Researcher: The target is profilin from Osteoglossocephalai: MNQFHNLINDCLIDTKHVESAAILVAKTATVTAASARFQVLPSQAQMFVDAFKNTTLTRERGFHFQDKAYACVRADRNSIYCKYATRGLIMVKTALYIIVATYNDSMYPSVCVEAVEKLAVYLKEKGK

The starting nanobody, numbered sequentially like the target, is: EVQLVESGGGLVQAGGFLRLSCELRGSIFSRYSMAWFRQAPGKEREFVAGMGDDGSYAEFVKGRFTISRDNAKSTVYLQMSSLKPEDTAIYFCARGGFPDDDYSEREFGYWGRGTQVTVSS

In silico complex, binder last:
């Protein structure tokens, strides 16, 4: 299990407010690590990268992922937050990576967002 | 660790005013909405005011309370005026995950310990 699997588990999943998570290499749109049973297809990984290329469009149109049409409630250079009813999808970009996380209806969105943003800060402090 | 520290509560006469403060520690203040909720004895906690991009208010405080934020101090304020005995409650500061929350209590995972406001007649 690589270093990113440990980060996903320790920083995200163990909070109990992140359902699924993945870390992607932003430049190549490749999945470096993902939580158990979270399968991110190559085309889906590219969609995460593309969402940051035109954040105005992402904010306006939302984001479709795994049969859910998420409404986008925030899209800026480094952070895209999306909601689907009581579930959500959080994307945060660092210099080299994109962290993707979901939360479900038994989880607090605020705790999920905080965990992802803190991990992003950690990676940025490491030059990544 | 994310911490919310309320202050400014106390005892005040009806018609008086108070200013509550809530400092956010251990997180980026300007990214998230902040909100005040209150809970009187024997009642459910209820939304009072929220501060995302703009202020939002419950109907029962219309025109009497003003929420504001100071990003440099990582602090949200609740300026309370024309206080009534029914405003007596513990006031809680809470932090949301989104800048445009609907201020449902369910959306808030971080809470302060609260500050008591008592309004005497």
């Amino acid at each position: 299990m690589n270093q990113f699997h440990n980060l996903i588990n320790d920083c995200l999943i163990d909070t109990k407010h992140v359902e699924s998570a993945a870390i992607l290499v932003a430049k190549t749109a490749t999945v470096t690590a993902a939580s158990a049973r979270f399968q991110v297809l190559p085309s889906q990984a590219q969609m995460f990268v593309d969402a940051f290329k035109n954040t105005t469009l992402t904010r306006e149109r939302g984001f479709h992922f795994q049969d859910k049409a998420y409404a986008c409630v925030r899209a800026d250079r480094n952070s895209i937050y999306c909601k689907y009813a009581t579930r959500g999808l959080i994307m945060v970009k660092t210099a080299l990576y994109i962290i993707v996380a979901t939360y479900n209806d038994s989880m607090y969105p605020s705790v999920c967002v905080e965990a992802v943003e803190k991990l992003a800060v950690y990676l940025k402090e490491k030059g990544k | 660790e994310v911490q919310l520290v309320e202050s400014g509560g106390g005892l005040v006469q009806a018609g008086g005013f108070l200013r509550l403060s809530c400092e956010l520690r251990g997180s980026i203040f300007s990214r998230y909405s902040m909100a005040w909720f209150r809970q009187a004895p024997g009642k459910e906690r209820e939304f009072v005011a929220g501060m995302g991009d703009d202020g939002s208010y419950a109907e029962f405080v219309k025109g009497r309370f003003t929420i504001s934020r100071d990003n440099a101090k990582s602090t949200v304020y609740l300026q309370m005026s024309s206080l009534k005995p029914e405003d007596t409650a513990i006031y809680f500061c809470a932090r949301g995950g989104f800048p445009d929350d609907d201020y449902s209590e369910r959306e808030f995972g971080y809470w302060g310990r609260g500050t008591q406001v008592t309004v005497s007649s």

The structures and binding outcomes here all come from prediction, with nothing measured.

What happens with R31L and Y32M together in CDR1?

Modeller: The pair is predicted to weaken binding. In the parent sequence, Arg31 forms a salt bridge with target Glu117 and hydrogen bonds with Ser79 and, through the backbone, Arg74. Binder Tyr32 rests against target Val113. The variant has no reliable placement, and the blame cannot be divided between the replacements.

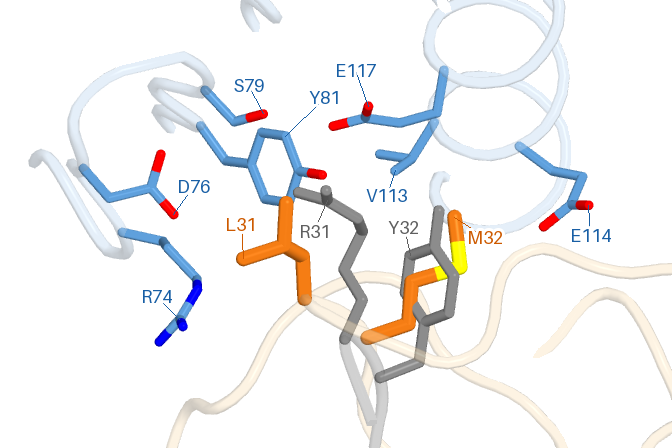
R31L and Y32M near target Arg74, Val113 and Glu117, with old side chains gray, new ones orange and target residues blue. In every panel, a dashed line is a polar contact in that particular model; only those that persist from model to model count as bonds in the text.

Researcher: What about G26N, also in CDR1?

Modeller: The calculation disfavors it. Binder Gly26 only grazes target Glu114 and Lys118, and the variant's position is uncertain. The loop may need glycine's backbone freedom, but the contacts do not explain the result.

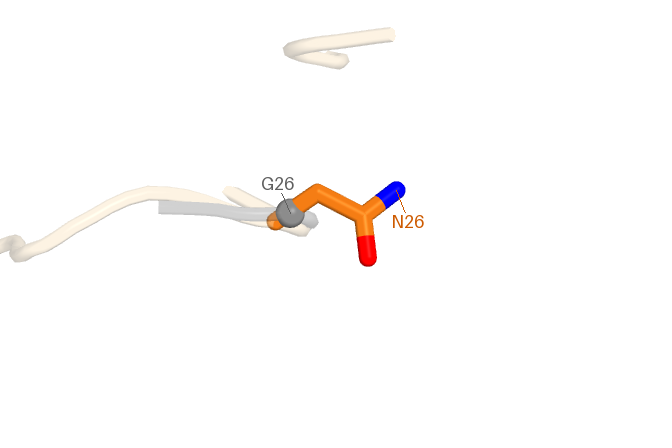
G26N, with no target residue close enough to be drawn.

Researcher: How does E107W fare in CDR3?

Modeller: It is predicted to weaken binding. Binder Glu107 sits at the fringe of target Lys83, Pro109 and Ser110, and no dependable complex emerges with tryptophan. An acid may suit the nearby lysine better than a bulky neutral ring does.

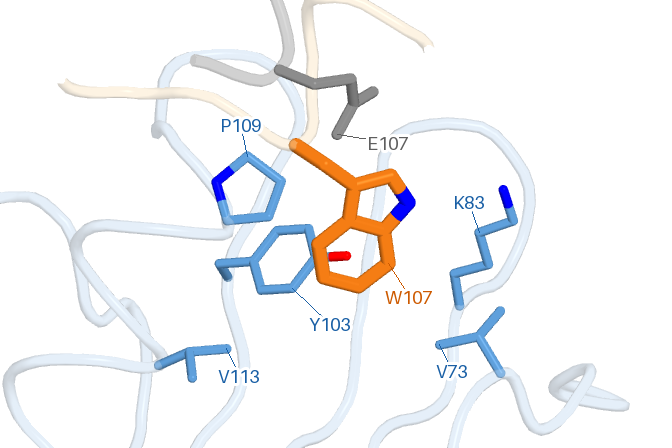
E107W beside target Lys83, Tyr103 and Pro109.

Researcher: And P99Y in the same loop?

Modeller: That is disfavored by the calculation. Binder Pro99 lies against target Arg74, whereas the tyrosine variant cannot be placed with confidence. Proline restricts the backbone, so it may help position its neighbor Phe98, which touches a broad patch of the target.

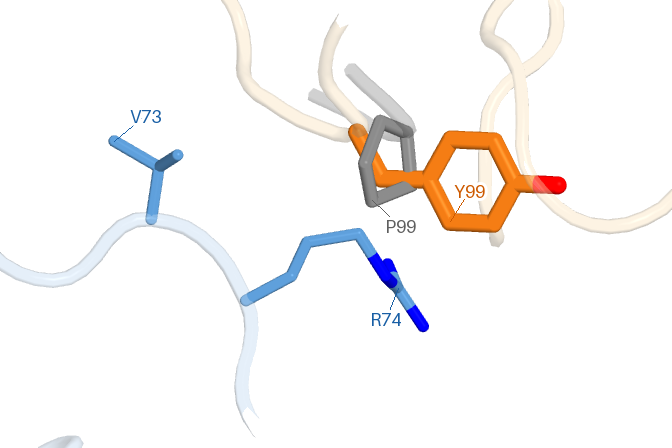
P99Y next to target Val73 and Arg74.

Researcher: What does R31L do alone?

Modeller: It is predicted to weaken binding sharply, and the binding geometry becomes uncertain. Leucine cannot reproduce arginine's salt bridge to target Glu117 or its side-chain hydrogen bonding. Removing a positive charge from beside target Arg74 apparently does not make up for that.

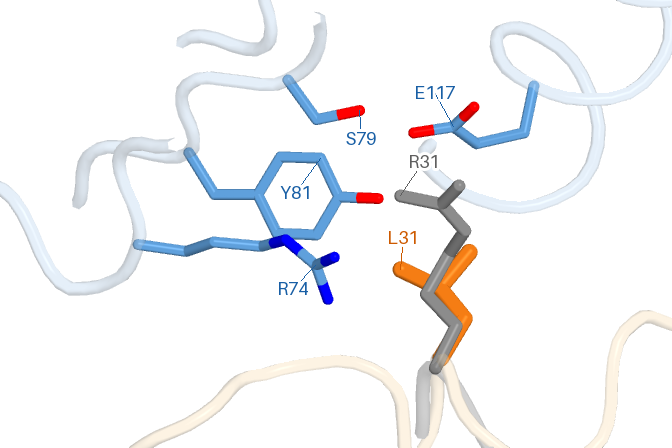
R31L laid onto the earlier design's pose, with target Arg74, Ser79, Tyr81 and Glu117.

Researcher: Suppose Y32D is combined with R95S in CDR3?

Modeller: The calculation strongly disfavors the combination. Binder Tyr32 covers target Val113, while Arg95 pairs with target Glu114 and hydrogen bonds to the backbone of Ser110. No trustworthy arrangement remains. Adding an acid and removing a base plausibly suits this acidic helix poorly, though neither effect is isolated.

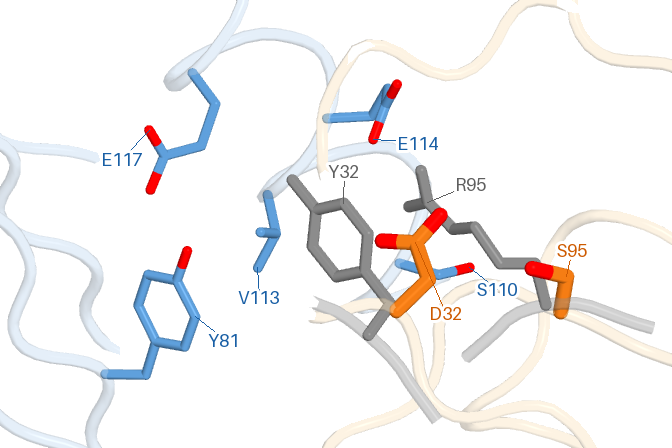
Y32D and R95S facing target Ser110, Val113, Glu114 and Glu117.

Researcher: What is the outcome for R106T in CDR3?

Modeller: Binding is predicted to weaken. Binder Arg106 donates a hydrogen bond to the backbone of Asp105 in a target loop. Threonine may be too short to reach it, although the variant's placement is too doubtful to tell.

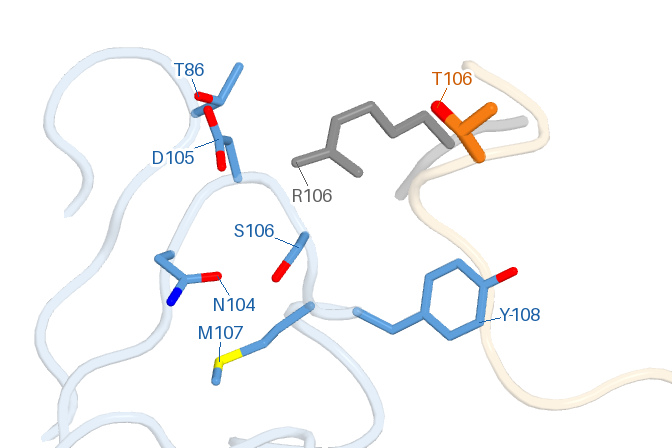
R106T near target Thr86, Asp105 and Tyr108.

Researcher: And a larger residue there, R106Y?

Modeller: This is disfavored too, again without a credible binding geometry. Tyrosine has more reach than threonine, so size alone seems insufficient. Arginine's flexible, charged side chain may be a better match for the backbone of target Asp105.

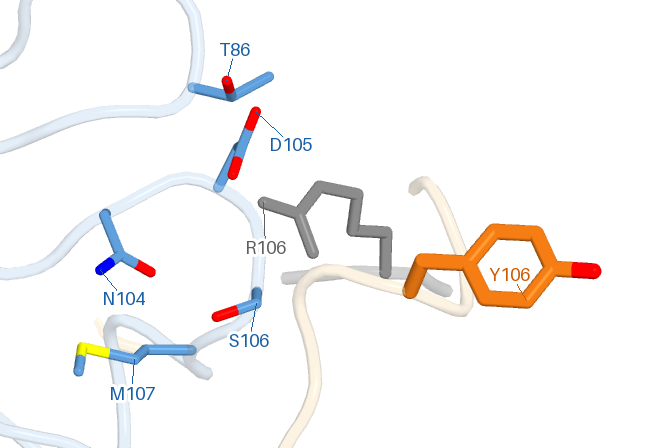
R106Y near target Thr86, Asn104 and Asp105.

Researcher: How about Y110F at the end of CDR3?

Modeller: It is predicted to strengthen binding, and the variant becomes the parent sequence. Binder Phe110 lies against target Ser110, Val111 and Glu114, just as tyrosine does. The ring seems sufficient without its hydroxyl, but the unchanged contacts do not explain the gain.

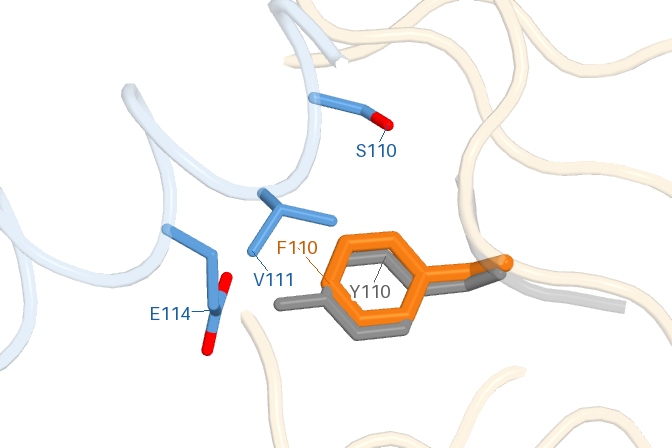
Y110F against target Ser110, Val111 and Glu114.

Researcher: On that background, what do Y32K and G97D do?

Modeller: Together they are predicted to weaken binding. Binder Lys32 gives up tyrosine's contact with target Val113 and finds no stable partner. In CDR3, Asp97 presses on Val113, which glycine only brushes, but brings its negative charge close to target Glu114. Binder Arg31 also loses its bonds to target Arg74, Ser79 and Glu117. Charge repulsion could contribute, though the replacements are not separated.

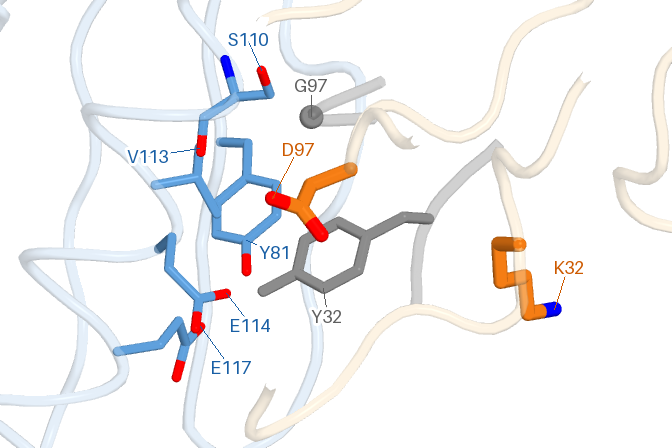
G97D and Y32K near target Tyr81, Val113, Glu114 and Glu117.

Researcher: What about R106L with F108V, both in CDR3?

Modeller: The calculation heavily disfavors them. In the current parent sequence, Arg106 leans on target Thr86, and binder Phe108 is in marginal contact with target Tyr108 and Ser110. The variant has no convincing placement. Smaller aliphatic residues might support the loop less well, but those light contacts do not account for so large a loss.

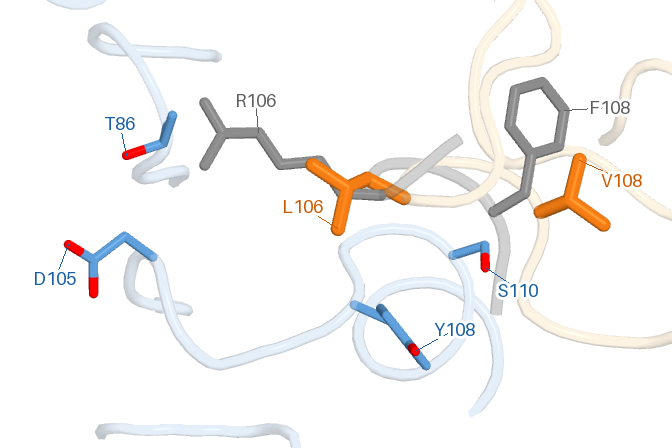
R106L and F108V with target Thr86, Asp105, Tyr108 and Ser110.

Researcher: How does R106W compare with the parent sequence?

Modeller: It is predicted to weaken binding. Tryptophan keeps arginine's contact with target Thr86 and adds Pro109, while binder Glu107 gains a backbone hydrogen bond to target Ser110. The added contacts leave the loss unexplained, though it fits a preference for arginine here.

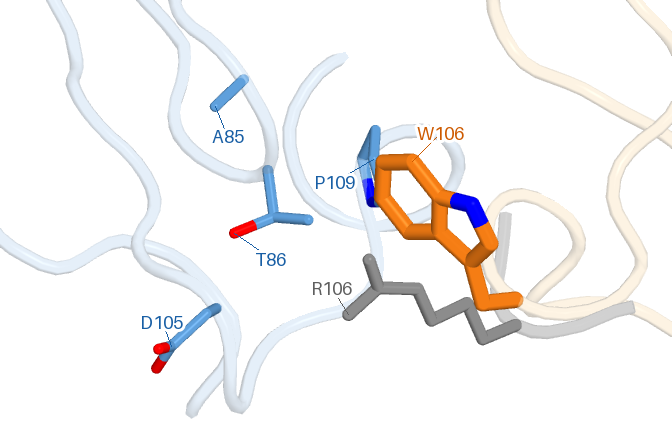
R106W beside target Thr86, Asp105 and Pro109.

Researcher: What happens when Y32R accompanies F108Y?

Modeller: This pair is predicted to strengthen binding greatly, and both replacements join the parent sequence. Binder Arg32 retains tyrosine's contact with target Val113, adds Tyr81 and forms a salt bridge with Glu114. Binder Tyr108, like phenylalanine, only skims target Tyr108 and Ser110.

The surroundings shift as well. Binder Glu107 settles against target Pro109 and makes backbone hydrogen bonds with Ser110. Binder Arg31 loses its salt bridge to target Glu117, and binder Arg95 loses its bonds to target Ser110 and Glu114. Arginine's long stem and charged tip plausibly suit a valine next to a glutamate, but neither replacement can be credited alone.

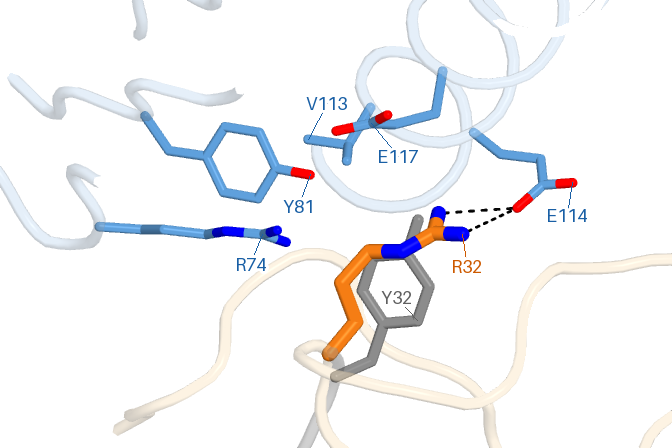
Y32R among target Tyr81, Val113, Glu114 and Glu117.

Researcher: What if the reversal R32Y comes with F110V?

Modeller: That variant is strongly disfavored, and its position on the target is unresolved. Tyrosine cannot form Arg32's salt bridge with target Glu114, and valine offers less surface than Phe110 to target Ser110, Val111 and Glu114. Either change could be responsible.

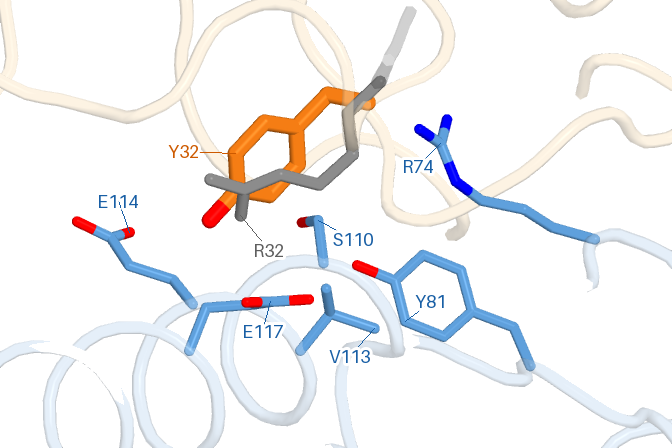
R32Y near target Tyr81, Ser110, Val113 and Glu114.

Researcher: And F110I by itself?

Modeller: Binding is predicted to weaken substantially. Isoleucine still touches target Ser110, Val111 and Glu114. Binder Arg32 gains contact with Glu114 and a hydrogen bond to the target's Ser110 backbone, while binder Glu107 loses contact with target Pro109. A flat ring may fit this helix better than a branched chain, although the contacts hardly explain the size of the drop.

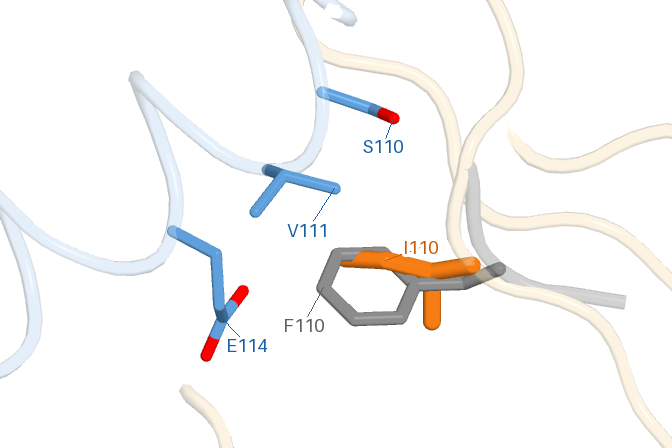
F110I against target Ser110, Val111 and Glu114.

Researcher: What does R31K do?

Modeller: It leaves predicted binding essentially unchanged, so the parent sequence keeps arginine. Lysine still lies along target Arg74, though the backbone hydrogen bond is lost. Arg31 already lacks its salt bridge to target Glu117 in this background, which may make the swap easier. A long, basic side chain seems acceptable here.

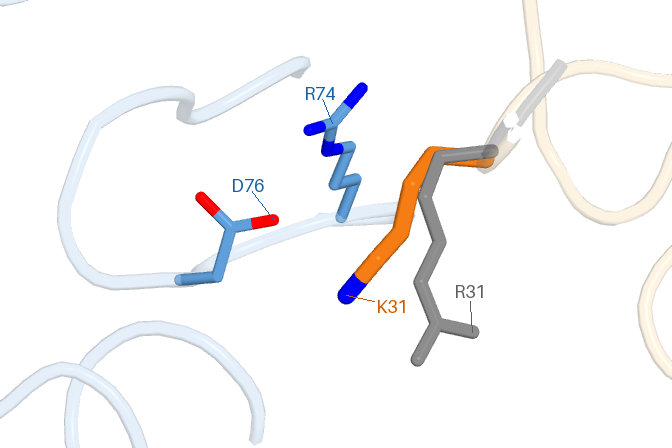
R31K beside target Arg74 and Asp76.

Researcher: How do G96N and Y108L fare in CDR3?

Modeller: The calculation disfavors them by a wide margin. Before and after, binder position 96 only brushes target Ser110, and binder position 108 brushes target Tyr108 and Ser110. Binder Phe98 even gains contact with target Ile90 and Val113, and binder Asp100 forms a salt bridge with target Lys83. The contacts give no explanation, though losing the glycine or the ring could strain the loop.

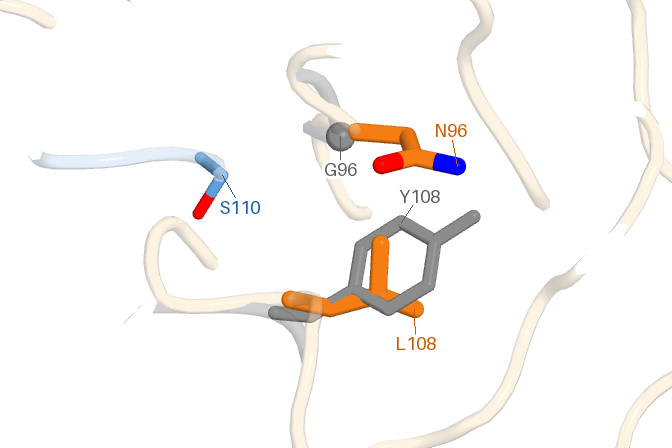
Y108L and G96N near target Ser110.

Researcher: And F98W together with R106K?

Modeller: They are predicted to weaken binding markedly. Binder Trp98 keeps phenylalanine's contacts with target Val73, Tyr81, Lys83, Tyr103 and Pro109, and adds Ile90. Binder Lys106 sits loosely by target Thr86 and Tyr108, whereas arginine skirts Asp105 and Tyr108. The larger ring may crowd its site, or lysine may be a poor stand-in for arginine, and this variant cannot distinguish the two.

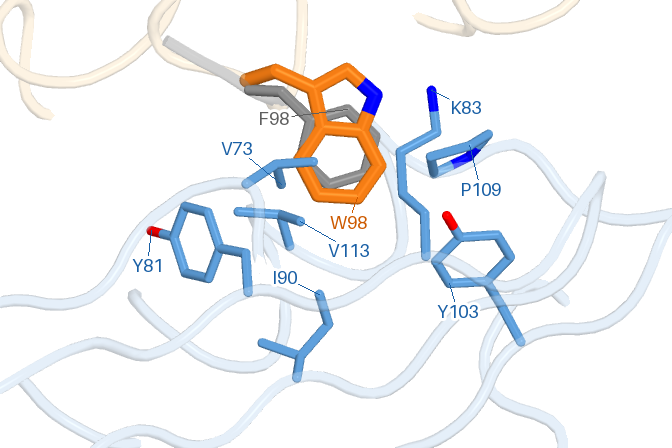
F98W among target Val73, Tyr81, Lys83, Ile90, Tyr103 and Pro109.

Researcher: Which design comes out best overall?

Modeller: The one carrying Y32R, F108Y and Y110F. It has a confidently modelled interface and is predicted to bind far more strongly than the starting nanobody. Its sequence is: EVQLVESGGGLVQAGGFLRLSCELRGSIFSRRSMAWFRQAPGKEREFVAGMGDDGSYAEFVKGRFTISRDNAKSTVYLQMSSLKPEDTAIYFCARGGFPDDDYSEREYGFWGRGTQVTVSS

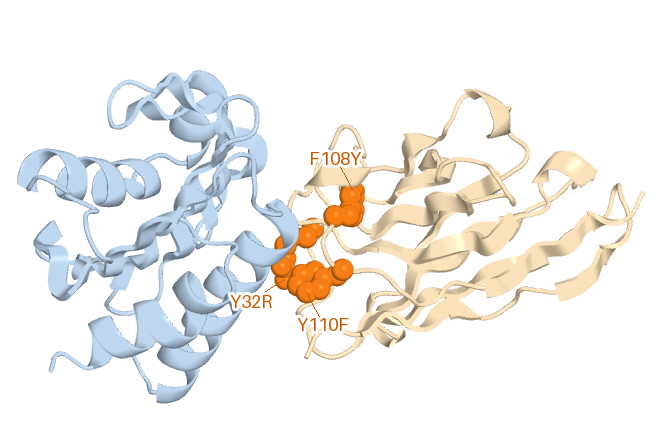
The whole final complex, with the target pale blue, the binder pale orange and side chains that differ from the start as orange spheres.

Researcher: What does this target want from a binder?

Modeller: The predictions favor a binder that covers the helix from target Pro109 to Lys118 and the adjoining strands. Binder Phe98 supplies a ring for the patch around target Val73, Tyr81 and Tyr103, with Pro99 and a long, basic residue at 31 against target Arg74. Target Glu114 is a hub, meeting binder Val2, Ser27, Arg32 and Phe110. Arginine at binder position 32 is favored together with tyrosine at 108, and phenylalanine is preferred at 110.

The favored design also keeps an acid at binder position 107, paired with target Lys83. Backbone hydrogen bonds link binder Glu107 and Gly109 to target Ser110, and binder Gly26 to target Lys118. Arginine remains the choice at binder position 106 despite its light contact.

The calculation argues against leucine at binder position 31, isoleucine at 110, asparagine at 26 and bulky rings at 99, 106 or 107. With less certainty, because the evidence comes from paired replacements, it discourages acids near target Glu114, aliphatic residues at binder position 108 and tryptophan at 98. Extra contacts alone are a poor guide to stronger predicted binding.